The target is mannose-1-phosphate guanylyltransferase RfbM from Planctomycetota, an enzyme of the family that makes GDP-mannose; the chain used here may be only one of its domains.

Target sequence: MKVQHFEQSAANAVHMEGATGCQVRQLINDKDGAPNFAMRQFEVAPGGHTPKHHHPYEHEVYVIAGNGVVLEGDQPREIKAGDVVYVAPDEVHQFQNVGASPLKFLCLVPNAANNAQFVAKPECAE

The binder is a 63-residue minibinder whose two helices supply the contacts.

Starting binder sequence: SNMTLREIYRLWLRMYDASMAEIRRMRASGRASEADIRRFKRWYERVNAAIWRRWRALRAAQQ

The predicted pose of the binder on its target:
Amino acid sequence: MKVQHFEQSAANAVHMEGATGCQVRQLINDKDGAPNFAMRQFEVAPGGHTPKHHHPYEHEVYVIAGNGVVLEGDQPREIKAGDVVYVAPDEVHQFQNVGASPLKFLCLVPNAANNAQFVAKPECAE
Amino acid sequence: SNMTLREIYRLWLRMYDASMAEIRRMRASGRASEADIRRFKRWYERVNAAIWRRWRALRAAQQ
Repeated sequence: MKVQHFEQSAANAVHMEGATGCQVRQLINDKDGAPNFAMRQFEVAPGGHTPKHHHPYEHEVYVIAGNGVVLEGDQPREIKAGDVVYVAPDEVHQFQNVGASPLKFLCLVPNAANNAQFVAKPECAE
Repeated sequence: SNMTLREIYRLWLRMYDASMAEIRRMRASGRASEADIRRFKRWYERVNAAIWRRWRALRAAQQ
């Protein structure tokens, strides 16, 4: 059994092209013996955003704190603490912090996808 | 002019897409240094911050 405060998991900068002001904490994953899902916590600084991208796996997202927008097609969808977001496989998505405080969310993906996410292709890459 | 929140967001999307395309072009040319790319990214970050300041100001004025 693993019980720890999330701050004990290191916050690492997201060094993907098209990301600004993003950090990720690996909270629970296959290194803990979890066989199916990786739980990560993202923090996006004010004015920050994730890359605009897609990949062959889903995201399940729970917004912990702050305000932002998520890209749906070419439309912004406003999100706030307590909202949930499902991103289908291959759906183009991008999260932006349009507020003045940190945007924090949990993001769950299949374990296999967790290792591949930091090499995910940009929307226009082959 | 009186841009809507949606119009500001779409402006940002065009700026983002154009910026990513420019970075790809710079890398593909073989003539851009890493310092050139870092300089472009710093410019992008300034423009990004300015657009979101405008978005936040308009959002606050509508509340």

The site combines strand residues, including target Val69, Leu71, Gln75, Glu78 and Gln96, with loops around target Glu17 to Thr20, Pro46 to Lys52 and Val98 to Ala100. It therefore offers greasy patches, polar groups and charges of both signs. Every structure and binding effect described here is a computed prediction, not a laboratory result.

In the starting model, helix 1 of the binder runs Tyr9, Trp12, Leu13 and Tyr16 across the strands and the His49 loop. Helix 2 places Trp52, Trp55 and Arg56 near target Val98. Each variant below is compared with the baseline, the best-ranked design so far.

## Trial 1: positions 9, 13 and 55

The variant combines p.Tyr9Phe, p.Leu13Tyr and p.Trp55Ile. On helix 1, Tyr9 packs against target Val69, Leu71, Gln75, Pro76 and Gln96 and hydrogen-bonds to Gln96, while Leu13 packs on Leu71. On helix 2, Trp55 covers Val98.

With these swaps, the binder likely ranks below the baseline, which is retained. The new contacts cannot be modelled reliably. Losing the Tyr9 hydroxyl, and with it the bond to Gln96, may contribute.

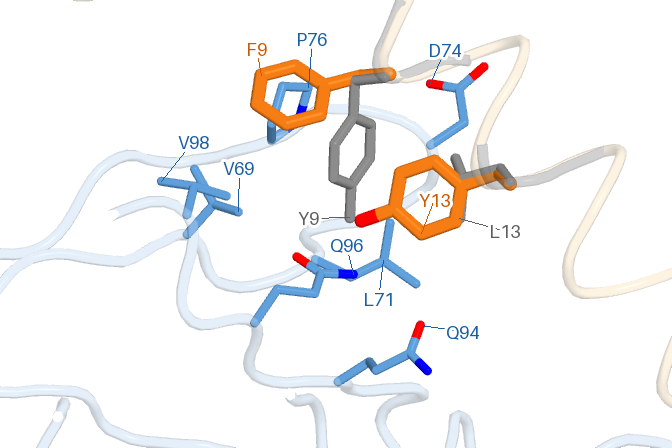
p.Tyr9Phe and p.Leu13Tyr laid onto the earlier pose near target Val69, Leu71 and Gln96, with old side chains gray, new ones orange and target residues blue. The close-ups each come from a single predicted structure, whose polar contacts are dashed; the discussion ignores those that don't recur across predictions.

## Trial 2: positions 4 and 23

The swaps are p.Thr4Ser, in a loop with no steady target contact, and p.Ile23Leu, on helix 1 where Ile23 packs against target Glu17.

The pair is worth a look because it is predicted to leave binding about where it was; the baseline stays. No dependable pose shows the new contacts. Both swaps are conservative in size and polarity, which probably explains the small effect.

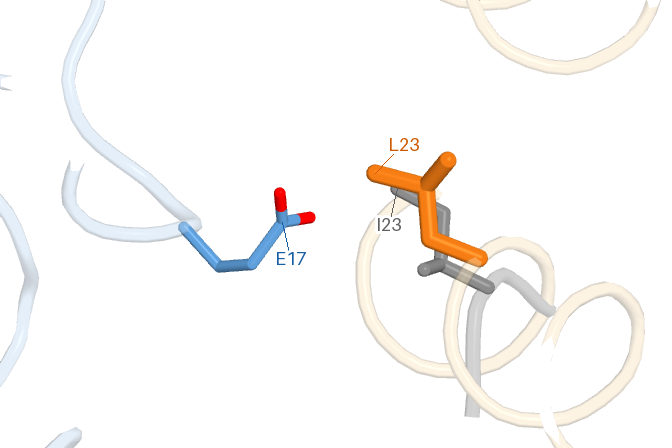
p.Ile23Leu beside target Glu17.

## Trial 3: positions 10, 16 and 23

This variant carries p.Arg10Glu, p.Tyr16Phe and p.Ile23Val, all on helix 1. Arg10 only grazes target Asp74 and Gln75. Tyr16 packs on Gly18, His49 and Lys52 and hydrogen-bonds to the Lys52 backbone. Ile23 packs on Glu17.

Judged against the baseline, the variant's predicted hold on the target is looser, and it is set aside. Its interface is not resolved with confidence. Phenylalanine keeps the ring of Tyr16 but lacks the hydroxyl, so a lost bond to Lys52 is a plausible cause.

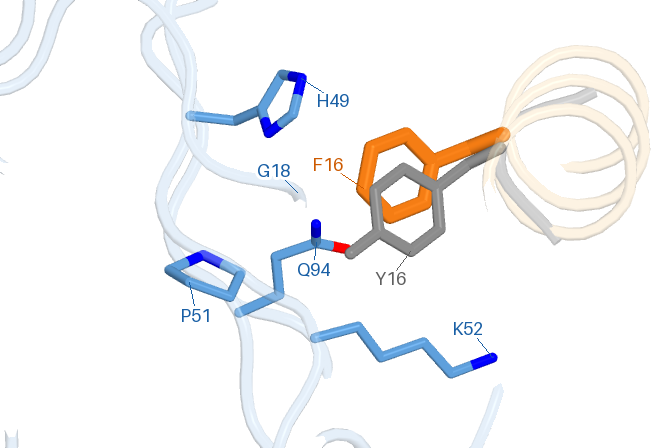
p.Tyr16Phe laid onto the earlier pose, facing target Gly18, His49 and Lys52.

## Trial 4: positions 27 and 48

Here p.Arg27Met replaces a helix 1 residue that forms a salt bridge with target Glu17. On helix 2, p.Asn48Ser replaces a side chain that hydrogen-bonds to the backbone of Gly47.

In the presence of both swaps, predicted binding appears diminished, so the baseline does not change. The replacement contacts remain uncertain. Methionine has no charge with which to pair with Glu17, a likely but unisolated part of the loss.

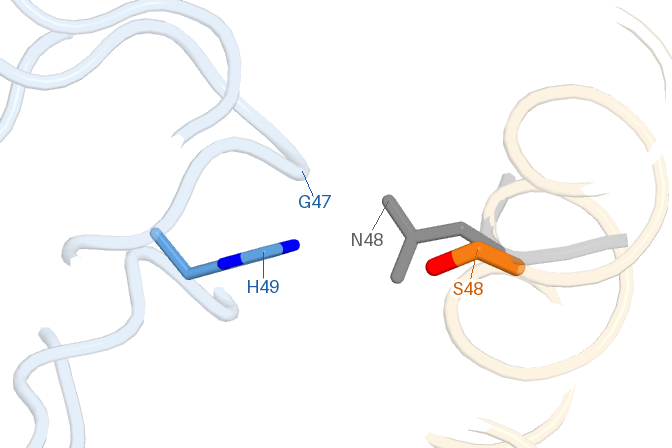
p.Asn48Ser laid onto the earlier pose near target Gly47 and His49.

## Trial 5: positions 16, 27 and 41

The variant joins p.Tyr16Trp and p.Arg27Met on helix 1 with p.Lys41Ile on helix 2. Tyr16 contacts target Gly18, His49 and Lys52, including the Lys52 backbone. Arg27 and Lys41 both form salt bridges with Glu17.

With this set, the binder likely ranks below the baseline, which carries on unchanged. The model gives no trustworthy view of the new side chains. Two positive partners of Glu17 are gone at once, which probably weakens that corner.

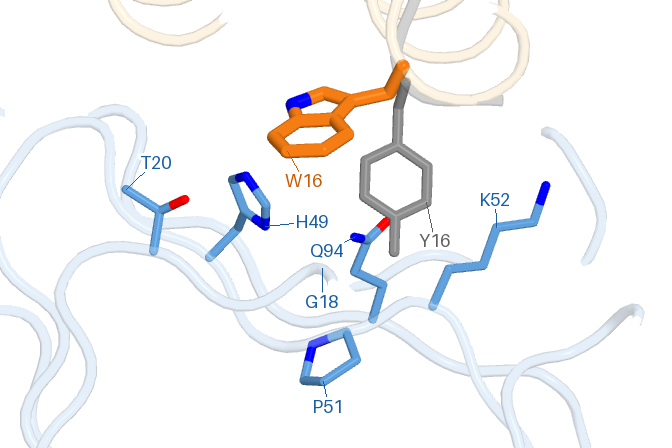
p.Tyr16Trp laid onto the earlier pose near target His49, Lys52 and Gln94.

## Trial 6: positions 16 and 41

p.Tyr16Trp appears again, now with p.Lys41Glu. The baseline contacts are the same: Tyr16 against target Gly18, His49 and Lys52, and Lys41 in a salt bridge with Glu17.

The pair is worth a look because it is predicted to impair binding; neither swap is kept. No clear pose is available. Tryptophan is bulkier than tyrosine and lacks its hydroxyl, so it may not replace the Lys52 contact, though the two swaps cannot be separated.

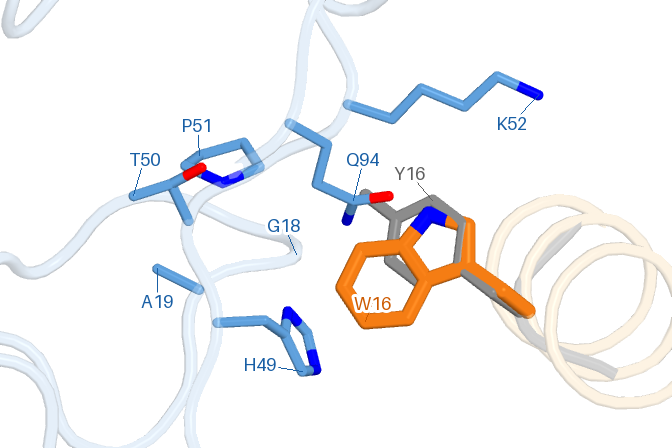
p.Tyr16Trp laid onto the earlier pose, with target Gly18, His49 and Lys52 among the residues drawn.

## Trial 7: positions 17 and 52

The swaps are p.Asp17Glu on helix 1, where Asp17 forms a salt bridge with target Lys52, and p.Trp52Thr on helix 2, where Trp52 packs on Gln96 and Val98.

Judged against the baseline, this variant's predicted hold is looser, and the baseline stands. Its contacts are not confidently placed. Threonine is far smaller than tryptophan and probably covers less of Val98; glutamate keeps the charge at position 17 but is longer.

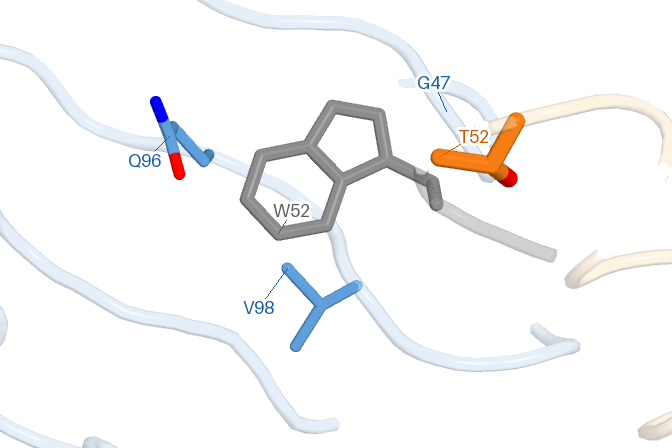
p.Trp52Thr near target Gly47, Gln96 and Val98.

## Trial 8: positions 12 and 45

On helix 1, p.Trp12Tyr replaces a side chain packed on target His49, Gln94 and Gln96. On helix 2, p.Glu45Thr changes a residue that just brushes Thr20.

In the presence of these swaps, predicted binding appears greatly enhanced, and the variant becomes the new baseline. Tyr12 now hydrogen-bonds to Gln94 and packs on Gln94 and Gln96. Thr45 still only brushes Thr20, while binder Met20 gains packing on Glu17. Tyrosine's added polarity likely suits the two glutamines.

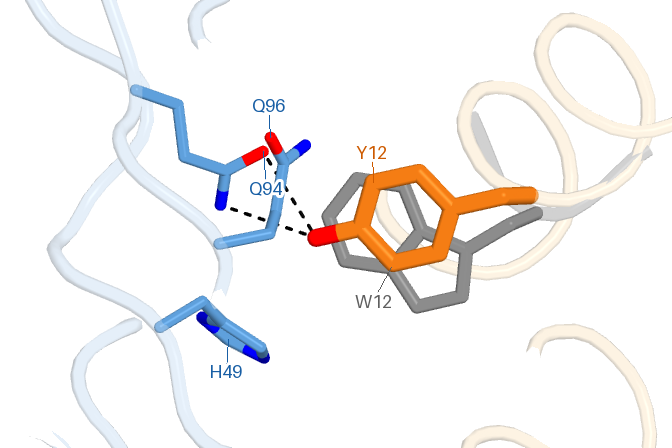
p.Trp12Tyr beside target His49, Gln94 and Gln96.

## Trial 9: positions 12, 41 and 55

This variant restores tryptophan with p.Tyr12Trp and adds p.Lys41Tyr and p.Trp55Tyr on helix 2. In the baseline, Tyr12 engages target Gln94 and Gln96, Lys41 pairs with Glu17, and Trp55 packs on Val69, Glu78 and Val98.

With all three, the binder likely ranks far below the baseline, which is kept. The new arrangement is not modelled reliably. Losing the Tyr12 hydrogen bond to Gln94 is one probable cause, but the swaps are confounded.

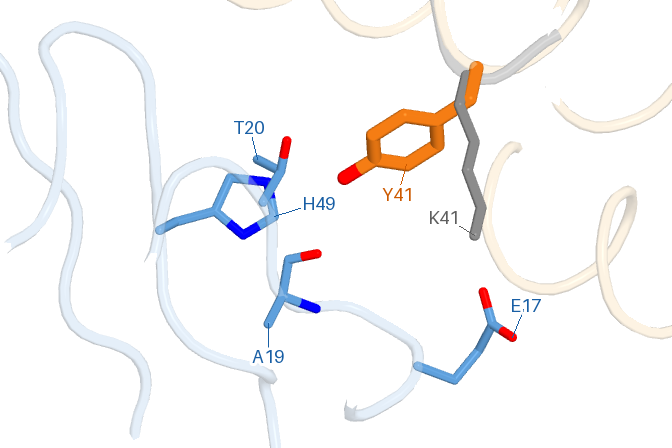
p.Lys41Tyr laid onto the earlier pose near target Glu17, Thr20 and His49.

## Trial 10: positions 10 and 41

p.Arg10Asp changes a helix 1 residue that lightly touches target Asp74. p.Lys41Asp changes the helix 2 residue in a salt bridge with Glu17.

The pair is worth a look because it is predicted to improve binding, and it is carried forward as the new baseline. Asp41 hydrogen-bonds to Thr20 instead, and Asp10 has no steady contact. Binder Arg6 gains a hydrogen bond to the Asp74 backbone, while Met20 loses its packing on Glu17. The contacts only partly explain the gain, since a salt bridge is given up.

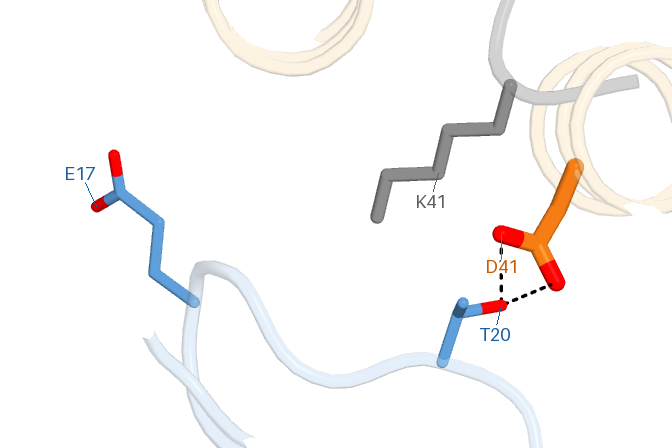
p.Lys41Asp between target Glu17 and Thr20.

## Trial 11: positions 9 and 55

The swaps are p.Tyr9Trp and p.Trp55His. Tyr9 packs on target Val69, Leu71, Pro76 and Gln96 and hydrogen-bonds to Gln96; Trp55 packs on Val69, Glu78 and Val98.

Judged against the baseline, the variant's predicted hold is much looser, so neither swap is adopted. The model does not settle on clear contacts. Histidine is smaller and more polar than tryptophan, so it probably covers the greasy surface less well.

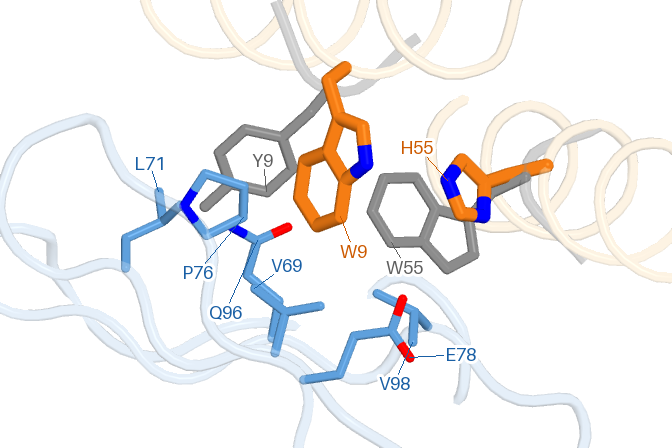
p.Tyr9Trp and p.Trp55His near target Val69, Leu71, Gln96 and Val98.

## Trial 12: positions 16, 41 and 45

The variant contains p.Tyr16Leu, p.Asp41Asn and p.Thr45Gln. Tyr16 contacts target Gly18, His49 and Lys52, Asp41 hydrogen-bonds to Thr20, and Thr45 packs on Gly47.

In the presence of this trio, predicted binding appears greatly diminished, and the baseline remains. No reliable contacts can be assigned. Leucine offers neither the aromatic ring nor the hydroxyl of Tyr16, a likely contributor.

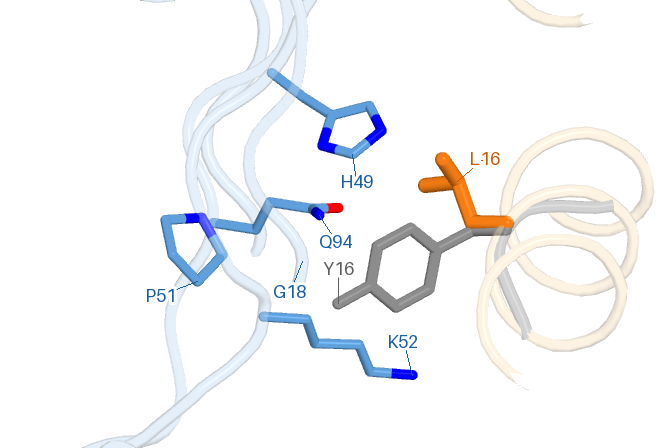
p.Tyr16Leu laid onto the earlier pose near target Gly18, His49 and Lys52.

## Trial 13: positions 13, 24 and 56

Helix 1 takes p.Leu13Ile and p.Arg24Asn; helix 2 takes p.Arg56Asp. Leu13 only skims target Lys52, Arg24 packs on and forms a salt bridge with Glu17, and Arg56 hydrogen-bonds to the Val98 backbone and packs on Gly99.

With these swaps, the binder likely ranks far below the baseline, which is unchanged. Their positions are too uncertain to describe. Two positive charges disappear, one replaced by a negative charge, and this may cost the Glu17 and Val98 contacts.

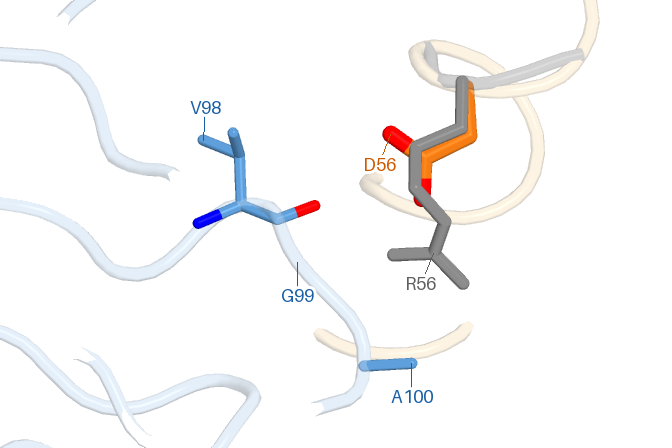
p.Arg56Asp laid onto the earlier pose near target Val98, Gly99 and Ala100.

## Trial 14: positions 41, 44 and 58

All three swaps lie on helix 2: p.Asp41Tyr, p.Tyr44His and p.Leu58Ala. Asp41 hydrogen-bonds to target Thr20, Tyr44 packs on Thr20 and His49 and hydrogen-bonds to His49, and Leu58 has no steady contact.

The set is worth a look because it is predicted to improve binding, and it becomes the new baseline. Tyr41 hydrogen-bonds to Glu17 and the Gly18 backbone, and His44 keeps the bond to His49. Binder Asp17 and Arg27 regain salt bridges with Lys52 and Glu17, Thr45 bonds to Thr20, and Arg24 releases Glu17. Tyrosine's reach and polarity plausibly help at position 41.

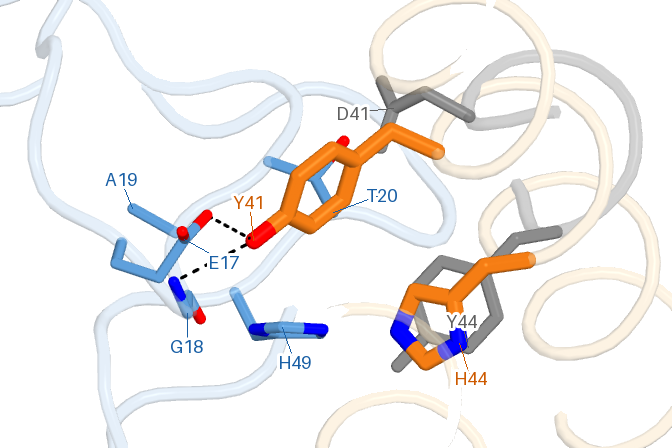
p.Asp41Tyr and p.Tyr44His facing target Glu17, Gly18, Thr20 and His49.

## Trial 15: positions 44 and 45

p.His44Tyr and p.Thr45Glu return two helix 2 positions to their starting residues. His44 hydrogen-bonds to target His49; Thr45 hydrogen-bonds to Thr20 and packs on Gly47.

Judged against the baseline, the variant's predicted hold is looser, and the swaps are dropped. Tyr44 still bonds to His49 and also packs on it, and Glu45 still bonds to Thr20. However, binder Tyr41 loses its hydrogen bonds to Glu17 and Gly18, which probably outweighs new contacts from Arg6, Tyr12 and Tyr16.

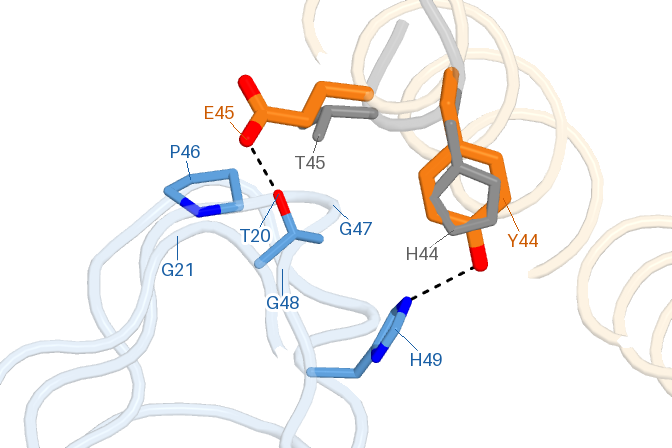
p.His44Tyr and p.Thr45Glu near target Thr20, Gly47 and His49.

## Trial 16: positions 9, 27 and 55

The swaps are p.Tyr9Leu, p.Arg27Lys and p.Trp55Asp. Tyr9 spans target Val69, Leu71, Pro76 and Gln96, Arg27 forms a salt bridge with Glu17, and Trp55 packs on Glu78 and Val98.

In the presence of all three, predicted binding appears greatly diminished; the baseline holds. The resulting contacts are unclear. Aspartate brings a negative charge near Glu78 in place of a broad aromatic surface, a likely penalty.

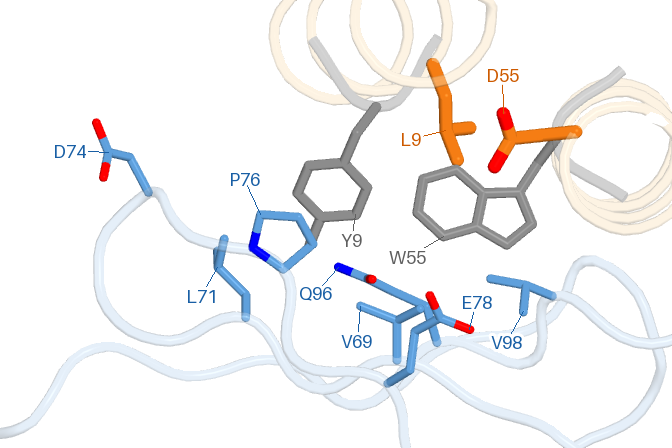
p.Tyr9Leu and p.Trp55Asp laid onto the earlier pose near target Leu71, Glu78, Gln96 and Val98.

## Trial 17: positions 12, 13 and 16

Three helix 1 swaps are combined: p.Tyr12Trp, p.Leu13Ala and p.Tyr16Arg. Tyr12 packs on target His49 and Gln96 and hydrogen-bonds to Gln94, Leu13 packs on Leu71, and Tyr16 engages His49 and Lys52.

With this trio, the binder likely ranks far below the baseline, which stays in place. The new contacts are not reliably modelled. Arginine puts a positive charge near Lys52, which probably disfavors the variant.

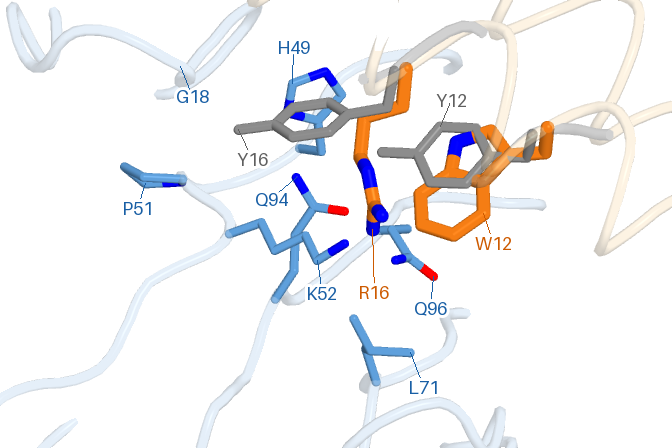
p.Tyr12Trp and p.Tyr16Arg laid onto the earlier pose near target His49, Lys52, Gln94 and Gln96.

## Trial 18: positions 27 and 56

p.Arg27Met removes the helix 1 partner of target Glu17. p.Arg56Tyr replaces a helix 2 side chain that hydrogen-bonds to the backbones of Val98 and Gly99 and packs on Gly99.

The pair is worth a look because it is predicted to impair binding greatly, and the baseline is retained. No confident contacts emerge. Both swaps remove a positive charge, so the loss of the Glu17 salt bridge is a reasonable partial explanation.

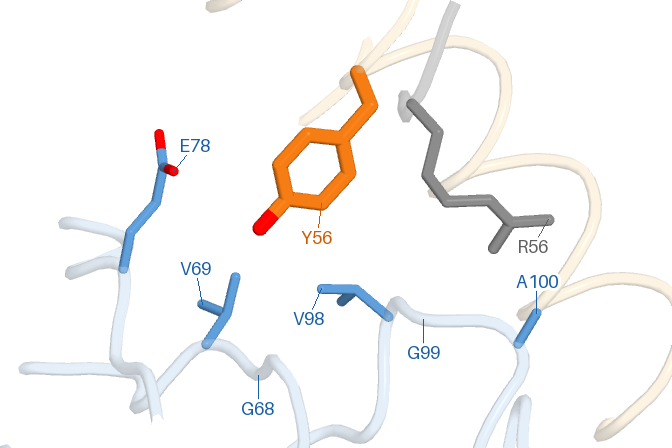
p.Arg56Tyr near target Glu78, Val98 and Gly99.

## Trial 19: positions 9 and 20

The helix 1 swaps are p.Tyr9Phe and p.Met20Ala. Tyr9 packs on target Val69, Leu71, Pro76 and Gln96 and hydrogen-bonds to Gln96; Met20 packs on Gly18.

Judged against the baseline, the variant's predicted hold is much looser, and the baseline is kept. Phe9 retains packing only on Leu71 and Pro76, and Ala20 has no steady contact. Tyr12 also loses His49, and Asp17 loses its salt bridge with Lys52. The missing Tyr9 hydroxyl and shorter residue 20 likely both matter.

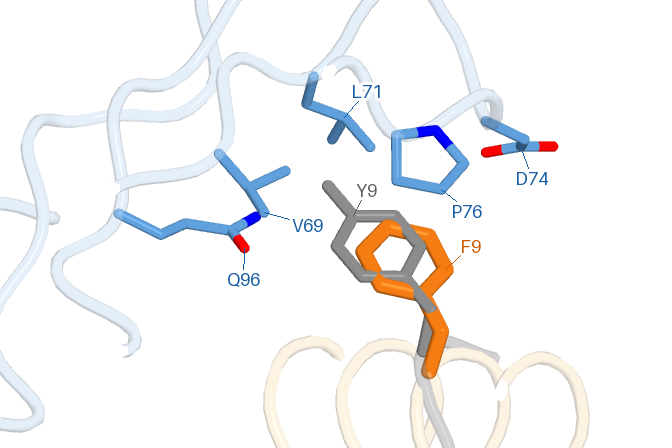
p.Tyr9Phe near target Val69, Leu71, Pro76 and Gln96.

## Overall best design

The best-ranked design is the variant from Trial 14, predicted to bind far better than the start. It carries p.Arg10Asp, p.Trp12Tyr, p.Lys41Tyr, p.Tyr44His, p.Glu45Thr and p.Leu58Ala.

Final binder sequence: SNMTLREIYDLYLRMYDASMAEIRRMRASGRASEADIRRFYRWHTRVNAAIWRRWRAARAAQQ

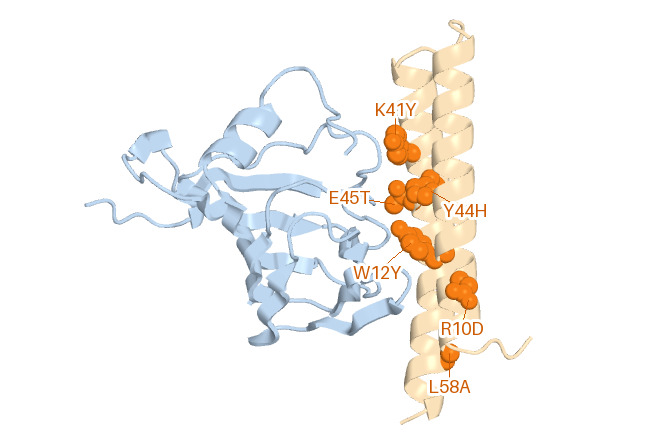
The whole final complex, with the target pale blue, the binder pale orange and side chains that differ from the start shown as orange spheres.

## What this target wants from a binder

Every trial combines swaps, so these lessons describe what the predictions favor, not isolated effects.

On helix 1, the predictions favor tyrosine at positions 9, 12 and 16. Tyr9 joins packing on the Val69 and Leu71 patch to a hydrogen bond with Gln96; variants with phenylalanine, tryptophan or leucine there all rank lower. Tyr12 suits Gln94 and Gln96, and both variants that restore tryptophan fall far behind. Tyr16 serves His49 and the Lys52 backbone, and no variant replacing it does well.

Around Glu17, Arg27 is the safer choice: variants with methionine or lysine lose ground, so positive charge alone may not suffice. Position 41 depends on context. Aspartate and then tyrosine appear in improved variants, yet tyrosine also appears in a poor one alongside other swaps. Histidine at 44 and threonine at 45 accompany the best result.

Near Val98, the predictions favor broad tryptophans at 52 and 55 and arginine at 56. Smaller or acidic replacements at these positions appear only in weaker variants. Position 23 seems more forgiving, at least of leucine.

The main things to avoid are trading away tyrosine hydroxyls that meet polar target groups, shrinking the aromatic cover over Val98, and removing the arginines that reach Glu17 and the Val98–Gly99 backbone.